Target sequence: MAMSVLIGETEAREQLMASNEEFRRLAAEHQVYAEQLEKLTHRSHLSEEEKLQEITLKKKKLMLKDQMYSIVQRHRRQAEVQSR

Starting antibody Fv, heavy (VH) and light (VL) domains: VH: QVQLVQSGAEVKKPGSSVKVSCKASGGSSSSYAIGWVRQAPGQGLEWVGSVEPFTDETNYARKFQGRVTITADKSSNIAYMELTSLRFEDTAVYYCARIHEYYSSSSPGGDSYAMDVWGQGTTVTVSS VL: QSALTQPPSASGSPGQSVTISCTGTYNDVGNGYSVSWYQQHAGKVPKLMIFEVSKRPSGVPDRFSGSKSGNTASLTVSGLQAEDEADYYCSSFRWFHFTAVFGGGTKLTVL

Computed backbone of the complex, before any changes:
């Protein structure tokens, strides 16, 4: 059905950053892991310990994105209900 | 200098399957998400699906759900795309591409993605 | 049918500017928030020209620029040169998923 159009995920994220403290905390934590991963990916060689660290950071970052995604979808549904 | 090298051209009959490989070489040893994009003769680019070799997370375009399997072998740095029940309209060049994650995005709480390195393409021809 | 709408063709004379539009036809996928642009010369592989709507990879001249307004992203090629003649595709990635959609492509002709 195309009668009802949810706000986009990007718009929902922007609204949540302005209005939702939990979402801001998750985004900040995600940023920390993403910065650490960026530093690892700029190296030409990773030790076995650094490879394990990369695995751990990617898993933690994915967990945060799953939580943020759930919040985004709930917000989009609530925005749709209110916009009727 | 990451390079993606794909397996050679394939000629297949309708109803059969094809498995295309994509080997990453050069550059860092970090794993990357690999996307698959096809282009039929004279047509545009069409998304097939992706795999994250590290987590094995896959995402398939709805059009290919049930016919495509995308996998990765982290130990060899090779990703694979297998397409089954081939039809004439599956004739295309199949590209693999590295999905690069850009962190310094101004988009709060999110990452940005783009396909920054492309394989040379694998021509798959489906004919009787 | 592509999820993103592009004009099928565009043209300009050397030295002029050309703008190619990319309009989303579905909620979060077409809104232009994570848009990339790819150049493909005939018989060649695609090349990333713009990511994150407006950012350029290293080695891409600054006469290629990107922008968005509402649900429409735009690629502008200024100082048009003969080698800019190619097909141009927009693409949008979902924020969370490694899933992309493409526009139908625009054939840019340099007159």
């Amino acid at each position: 059905m195309a009668m009802s159009v949810l706000i986009g995920e990007t718009e929902a994220r922007e609204q949540l950053m302005a209005s939702n403290e939990e979402f801001r905390r998750l985004a900040a934590e995600h940023q920390v892991y993403a910065e650490q991963l960026e530093k690892l990916t700029h190296r030409s060689h990773l030790s076995e310990e650094e490879k394990l660290q990369e695995i751990t950071l990617k898993k933690k970052k994915l967990m945060l994105k799953d939580q943020m995604y759930s919040i985004v979808q709930r917000h989009r549904r609530q925005a749709e209900v209110q916009s009727r | 200098q990451v390079q993606l090298v794909q397996s050679g051209a394939e000629v297949k009959k309708p109803g059969s399957s094809v498995k295309v490989s994509c080997k990453a070489s050069g550059g860092s040893s970090s794993s990357y998400a690999i996307g698959w994009v096809r282009q039929a003769p004279g047509q545009g680019l069409e998304w097939v699906g992706s795999v994250e070799p590290f987590t094995d997370e896959t995402n398939y375009a709805r059009k290919f759900q049930g016919r495509v399997t995308i996998t990765a072998d982290k130990s060899s740095n090779i990703a694979y795309m297998e397409l089954t029940s081939l039809r004439f309209e599956d004739t295309a060049v199949y590209y693999c591409a590295r999905i690069h994650e850009y962190y310094s995005s101004s988009s709060p709480g999110g990452d940005s993605y783009a396909m920054d390195v492309w394989g040379q393409g694998t021509t798959v021809t489906v004919s009787s | 049918q592509s999820a993103l709408t592009q004009p099928p063709s565009a043209s300009g004379s050397p030295g002029q500017s050309v703008t190619i539009s990319c309009t989303g036809t579905y909620n979060d996928v077409g809104n232009g928030y994570s848009v990339s642009w790819y150049q493909q010369h005939a018989g060649k592989v695609p090349k990333l020209m713009i990511f994150e709507v407006s950012k350029r990879p290293s080695g891409v001249p600054d006469r290629f620029s990107g922008s968005k307004s509402g649900n429409t992203a735009s690629l502008t090629v200024s100082g048009l040169q003969a080698e800019d003649e190619a097909d141009y595709y927009c693409s949008s990635f979902r924020w969370f998923h490694f899933t992309a959609v493409f526009g139908g492509g625009t054939k840019l002709t340099v007159l």

The target was a DUF465 domain-containing protein from an Acidobacteriota bacterium, and the site was largely helical. The starting heavy chain met a lysine-rich stretch including Lys58, Lys61 and Lys65, with CDR-H3 also reaching Arg13 and Gln31. The light chain lay against Gly8 to Thr10 and a nonpolar patch of Met68, Tyr69 and Val72.

All structures and binding outcomes here were computed, not measured. Binder residues carry H: or L:, target residues have no prefix, and numbering is sequential along each chain. The incumbent is the best design so far.

Together, H:S107K, H:G109E and H:G110L were predicted to enhance affinity, and became the incumbent. Both CDR-H3 glycines had only grazed the target. H:Glu109 formed a salt bridge with Arg13 and packed against Met17, Ala27 and Met68, while H:Leu110 leaned on Arg13. These gains probably outweighed H:Lys107, which replaced a hydrogen bond to Arg13 with a nearby like charge.

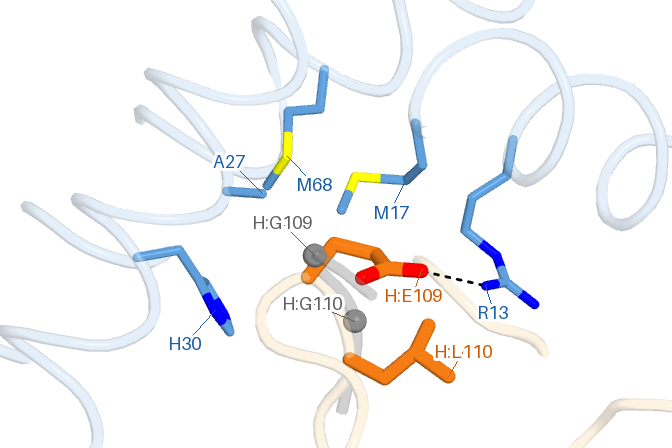
H:G109E and H:G110L near Arg13, Met17, Ala27 and Met68, with old side chains gray, new ones orange and target residues blue. These views use one predicted model apiece and draw its polar contacts as dashes; the text follows the consensus of the predictions, so the two can differ.

The binder bearing H:S30D, H:P108S and L:F96Y underperformed the incumbent in the prediction. H:Asp30 lost the serine's hydrogen bond to Glu54, an unwelcoming neighbor for another acid. H:Ser108 gave up packing on Ala27, and L:Tyr96 kept Tyr69 but lost Lys65. Any of these could have mattered.

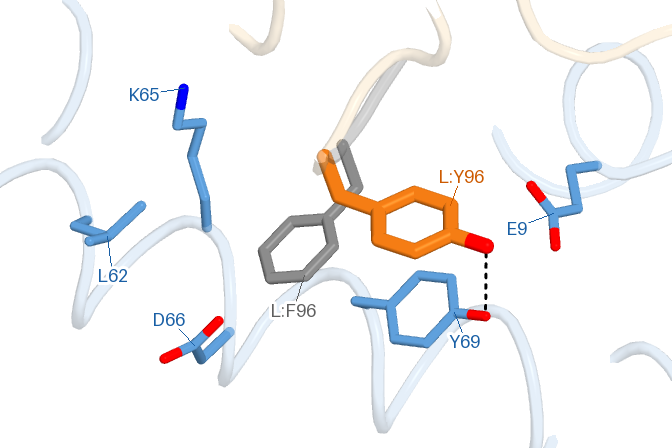
L:F96Y beside Lys65, Asp66 and Tyr69.

Carrying H:T55I and L:F98P, the modelled complex appeared more stable, and both mutations were kept. In CDR-H2, H:Thr55 had rested on Leu62; isoleucine instead packed against Lys59, whose long aliphatic stem can suit a nonpolar partner. Nearby, H:Glu52 gained a salt bridge to Lys58 and H:Glu57 took over Leu62. Light-chain position 98 made no lasting contact either way, although an indirect contribution remained possible.

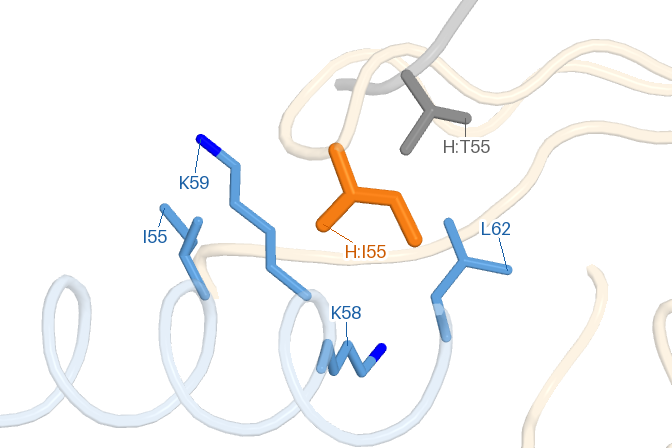
H:T55I among target residues Ile55, Lys58, Lys59 and Leu62.

The H:D111R and L:N31D variant showed greatly reduced predicted binding and could not be placed reliably on the target. H:Asp111 had bridged Lys61 and Lys65 and hydrogen-bonded to His30, while L:Asn31 had touched Thr10. Putting a positive charge beside those lysines was the likelier culprit.

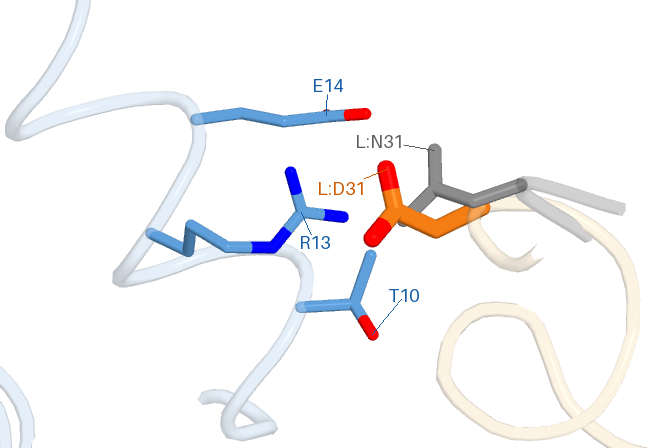
L:N31D near Thr10, Arg13 and Glu14, with the variant laid onto the earlier design's pose.

H:E101Y with H:L110D was predicted to reduce affinity sharply, and the binder sat differently. H:Tyr101 packed against Lys58, Lys61 and Leu62 but could not replace the glutamate's salt bridge to Lys61. H:Asp110 lost the leucine's contact with Arg13, despite offering an opposite charge.

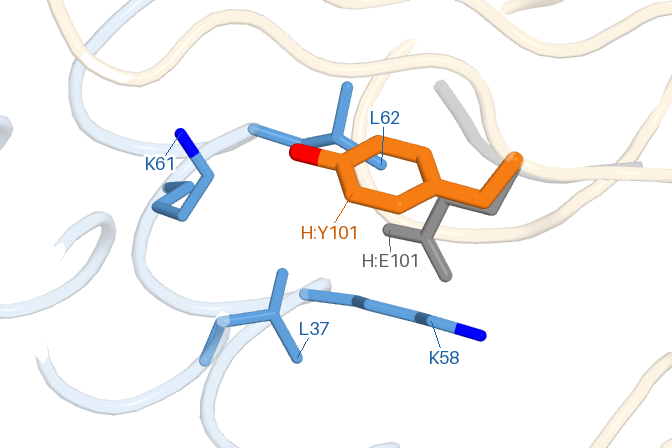
H:E101Y near Lys58, Lys61 and Leu62, with the old binder laid onto the new pose.

With H:S105D and L:Y33F, the binder was predicted to perform like the incumbent, which stayed. The original residues had merely brushed Gln31 and Arg13, respectively, and neither replacement held a contact, so little seemed to be at stake.

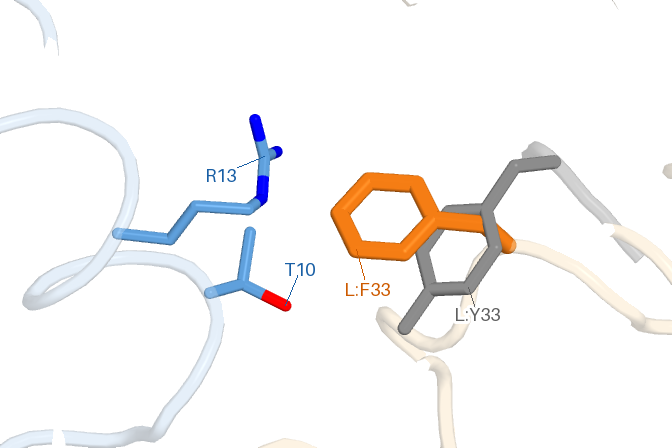
L:Y33F near Thr10 and Arg13.

Carrying H:S28T, H:L110G and H:D111S, the computed complex appeared less stable. H:Thr28 lost a hydrogen bond to the Ser44 backbone, and H:Gly110 had no side chain to lay against Arg13. H:Ser111 hydrogen-bonded to Lys61, probably a poor substitute for a charge shared between Lys61 and Lys65.

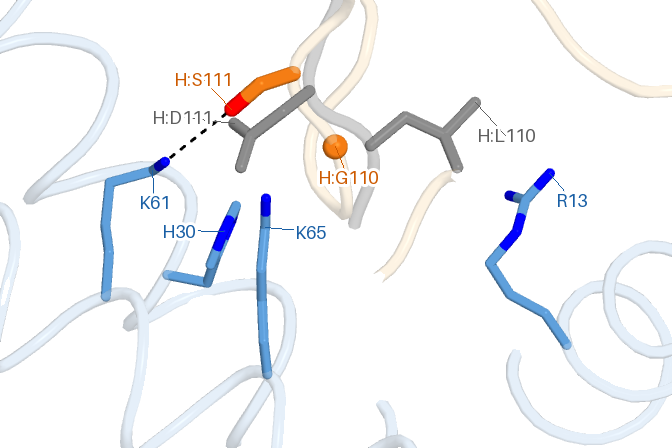
H:D111S and H:L110G with Arg13, His30, Lys61 and Lys65.

The H:Y32I and L:Y33P variant showed improved predicted binding and became the incumbent. The tyrosines had only skimmed Lys58 and Arg13, respectively, and their replacements made no persistent contact. New hydrogen bonds appeared elsewhere: L:Asn27 to the Glu9 backbone, L:Asn31 to Glu14 and L:His97 to Asp66. The benefit was therefore probably indirect, perhaps from proline shaping CDR-L1.

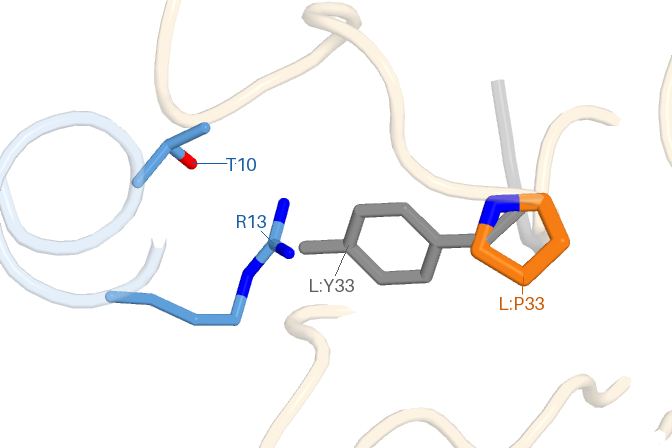
L:Y33P near Thr10 and Arg13.

H:P108K with H:D111S lowered the predicted affinity. H:Lys108 still packed on Gln31 but lost the proline's contact with Ala27 and its backbone hydrogen bond to His30. H:Ser111 only grazed His30 and Lys61, so the salt bridges were gone again.

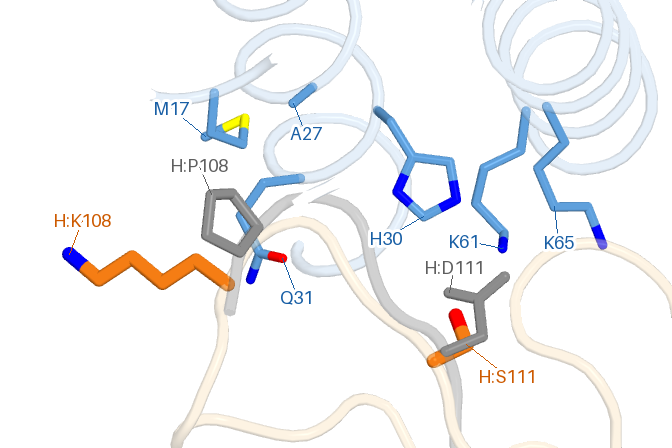
H:P108K and H:D111S with Ala27, His30, Gln31, Lys61 and Lys65.

The binder bearing H:S31T, H:D111N and L:F96W fell far below the incumbent in the prediction, with no dependable placement. H:Ser31 had bonded to Lys58 through its backbone, and L:Phe96 had nestled against Met68, Tyr69 and Val72. Tryptophan may have crowded that patch, while asparagine kept the shape of H:Asp111 but removed its charge.

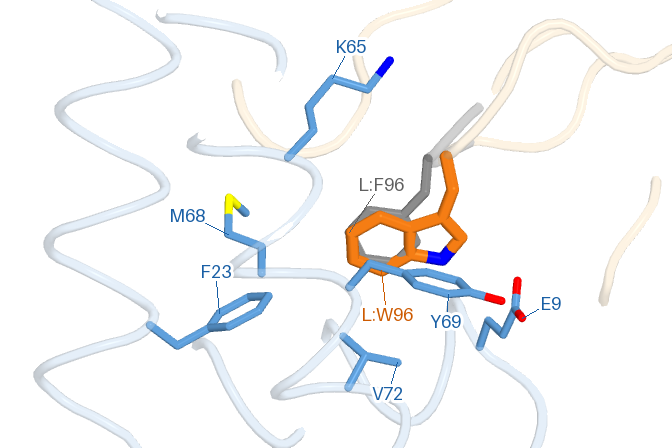
L:F96W with Lys65, Met68, Tyr69 and Val72.

Carrying H:Y103D, H:E109G and L:N31D, the modelled complex appeared much less stable. H:Asp103 gained a salt bridge to Lys61 but surrendered the ring's packing on Leu37 and Glu38. H:Gly109 lost the Arg13 salt bridge and the surrounding packing. L:Asp31 exchanged hydrogen bonds to Arg13 and Glu14 for bonds to the backbone of Glu9 through Glu11. The new polar contacts apparently could not repay the CDR-H3 losses.

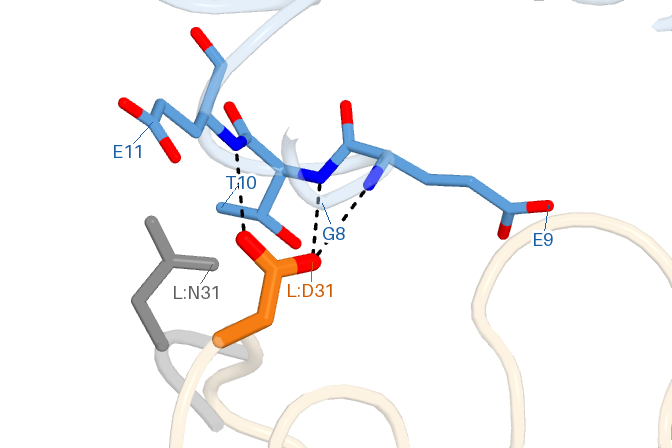
L:N31D beside Gly8, Glu9, Thr10 and Glu11, with the old binder laid onto the new pose.

The H:H100K, L:N31D and L:F96V variant showed essentially unchanged predicted binding and was not kept. Heavy-chain position 100 stayed clear of the target. L:Asp31 formed a salt bridge with Arg13 but sat near Glu14, effects that may have cancelled. L:Val96 lost Met68 and Val72, yet retained Tyr69 and the backbone bond to Lys65. This tolerance of L:N31D suggested that its companion mutations drove the earlier large drops.

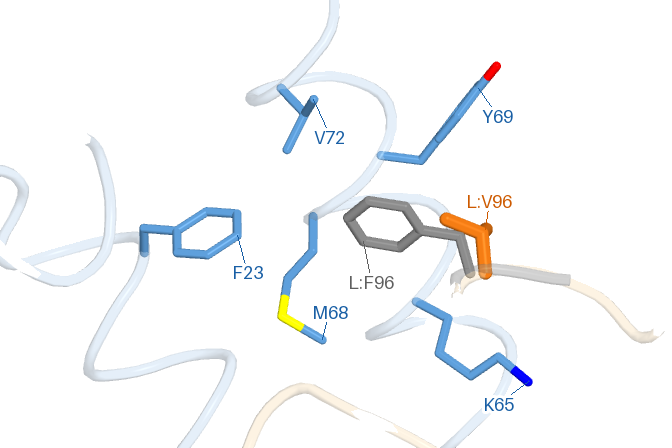
L:F96V with Lys65, Met68, Tyr69 and Val72.

H:S31E with H:L110Q was predicted to weaken affinity. H:Glu31 kept the backbone bond to Lys58 but brought negative charge close to Glu54, and neighboring H:Ser30 lost its hydrogen bonds to Glu54 and Lys51. H:Gln110 still packed on Arg13 and added a hydrogen bond, making repulsion at Glu54 the more evident explanation.

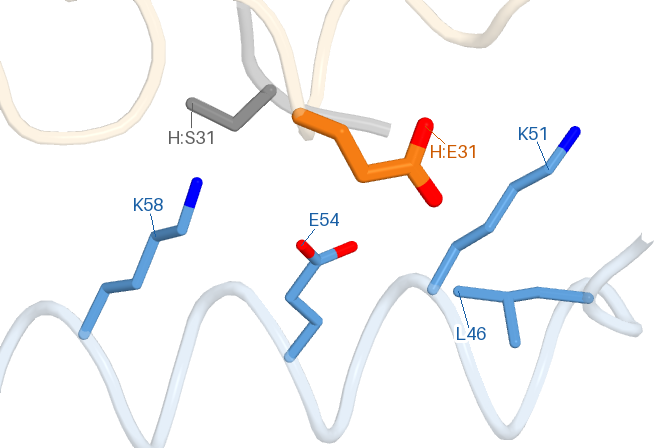
H:S31E near Lys51, Glu54 and Lys58.

The binder bearing H:S30G and L:N27S matched the incumbent in the prediction without replacing it. H:Gly30 lost the serine's contacts with Lys51 but kept a backbone bond to Glu54. L:Ser27 let go of Gly8 and Glu9 while still bonding to Thr10. The lost contacts seemed to contribute little.

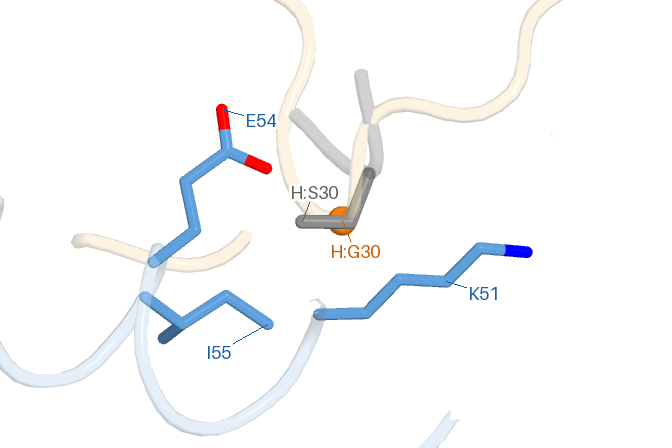
H:S30G near Lys51, Glu54 and Ile55 of the target.

Carrying H:E101D, H:P108Y and H:E109M, the computed complex appeared less stable. H:Asp101 preserved the salt bridge to Lys61. However, H:Tyr108 and H:Met109 only brushed Arg13, abandoning the packing around Ala27, the bond to His30 and the Arg13 salt bridge, which probably explained the decline.

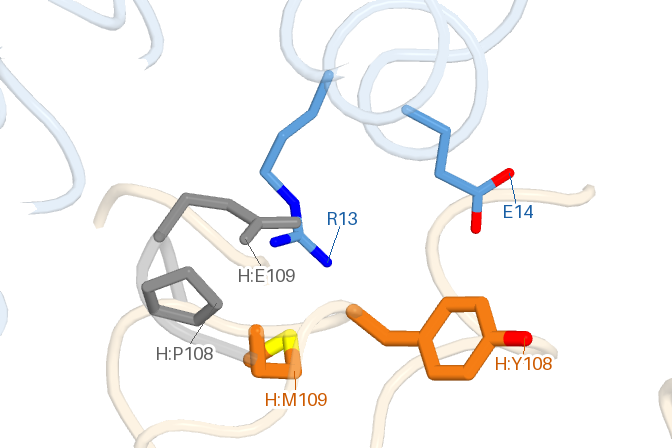
H:E109M and H:P108Y near Arg13 and Glu14, with the old binder laid onto the new pose.

The best design combined H:Y32I, H:T55I, H:S107K, H:G109E, H:G110L, L:Y33P and L:F98P. It was predicted to bind far better than the start, with moderate confidence in its interface.

Final sequence: VH: QVQLVQSGAEVKKPGSSVKVSCKASGGSSSSIAIGWVRQAPGQGLEWVGSVEPFIDETNYARKFQGRVTITADKSSNIAYMELTSLRFEDTAVYYCARIHEYYSSSKPELDSYAMDVWGQGTTVTVSS VL: QSALTQPPSASGSPGQSVTISCTGTYNDVGNGPSVSWYQQHAGKVPKLMIFEVSKRPSGVPDRFSGSKSGNTASLTVSGLQAEDEADYYCSSFRWFHPTAVFGGGTKLTVL

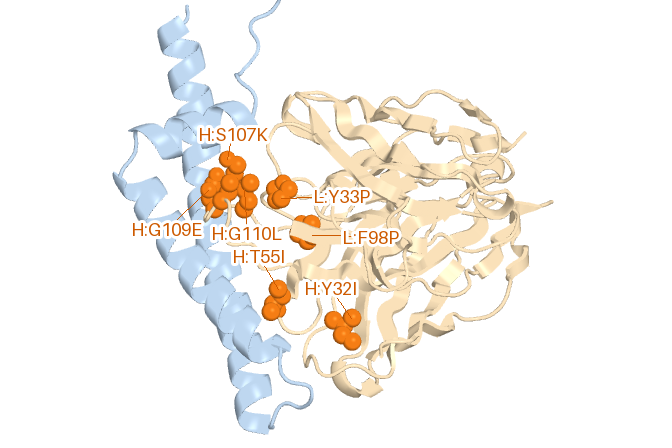
The whole final complex, with the target pale blue, the binder pale orange and side chains that differ from the start as orange spheres.

Since mutations always came in groups, the lessons for individual positions remained inferences. The predictions favored an acidic CDR-H3 meeting the target's basic residues: H:Asp111 at Lys61 and Lys65, H:Glu109 at Arg13 and H:Glu101 at Lys61. They also favored packing from H:Tyr103 on Ala34 and Leu37, H:Pro108 on Ala27 and Gln31, H:Leu110 on Arg13 and H:Ile55 on Lys58 and Lys59. In the light chain, L:Trp95 and L:Phe96 covered the nonpolar patch around Val72, with valine tolerated at 96, and polar CDR-L1 residues bonded along Glu9 to Glu14.

The predictions disfavored removing or reversing the charge at H:Asp111, replacing H:Pro108 or H:Glu109, enlarging L:Phe96, and placing acids near Glu54, where small neutral residues at heavy-chain positions 30 and 31 fared best.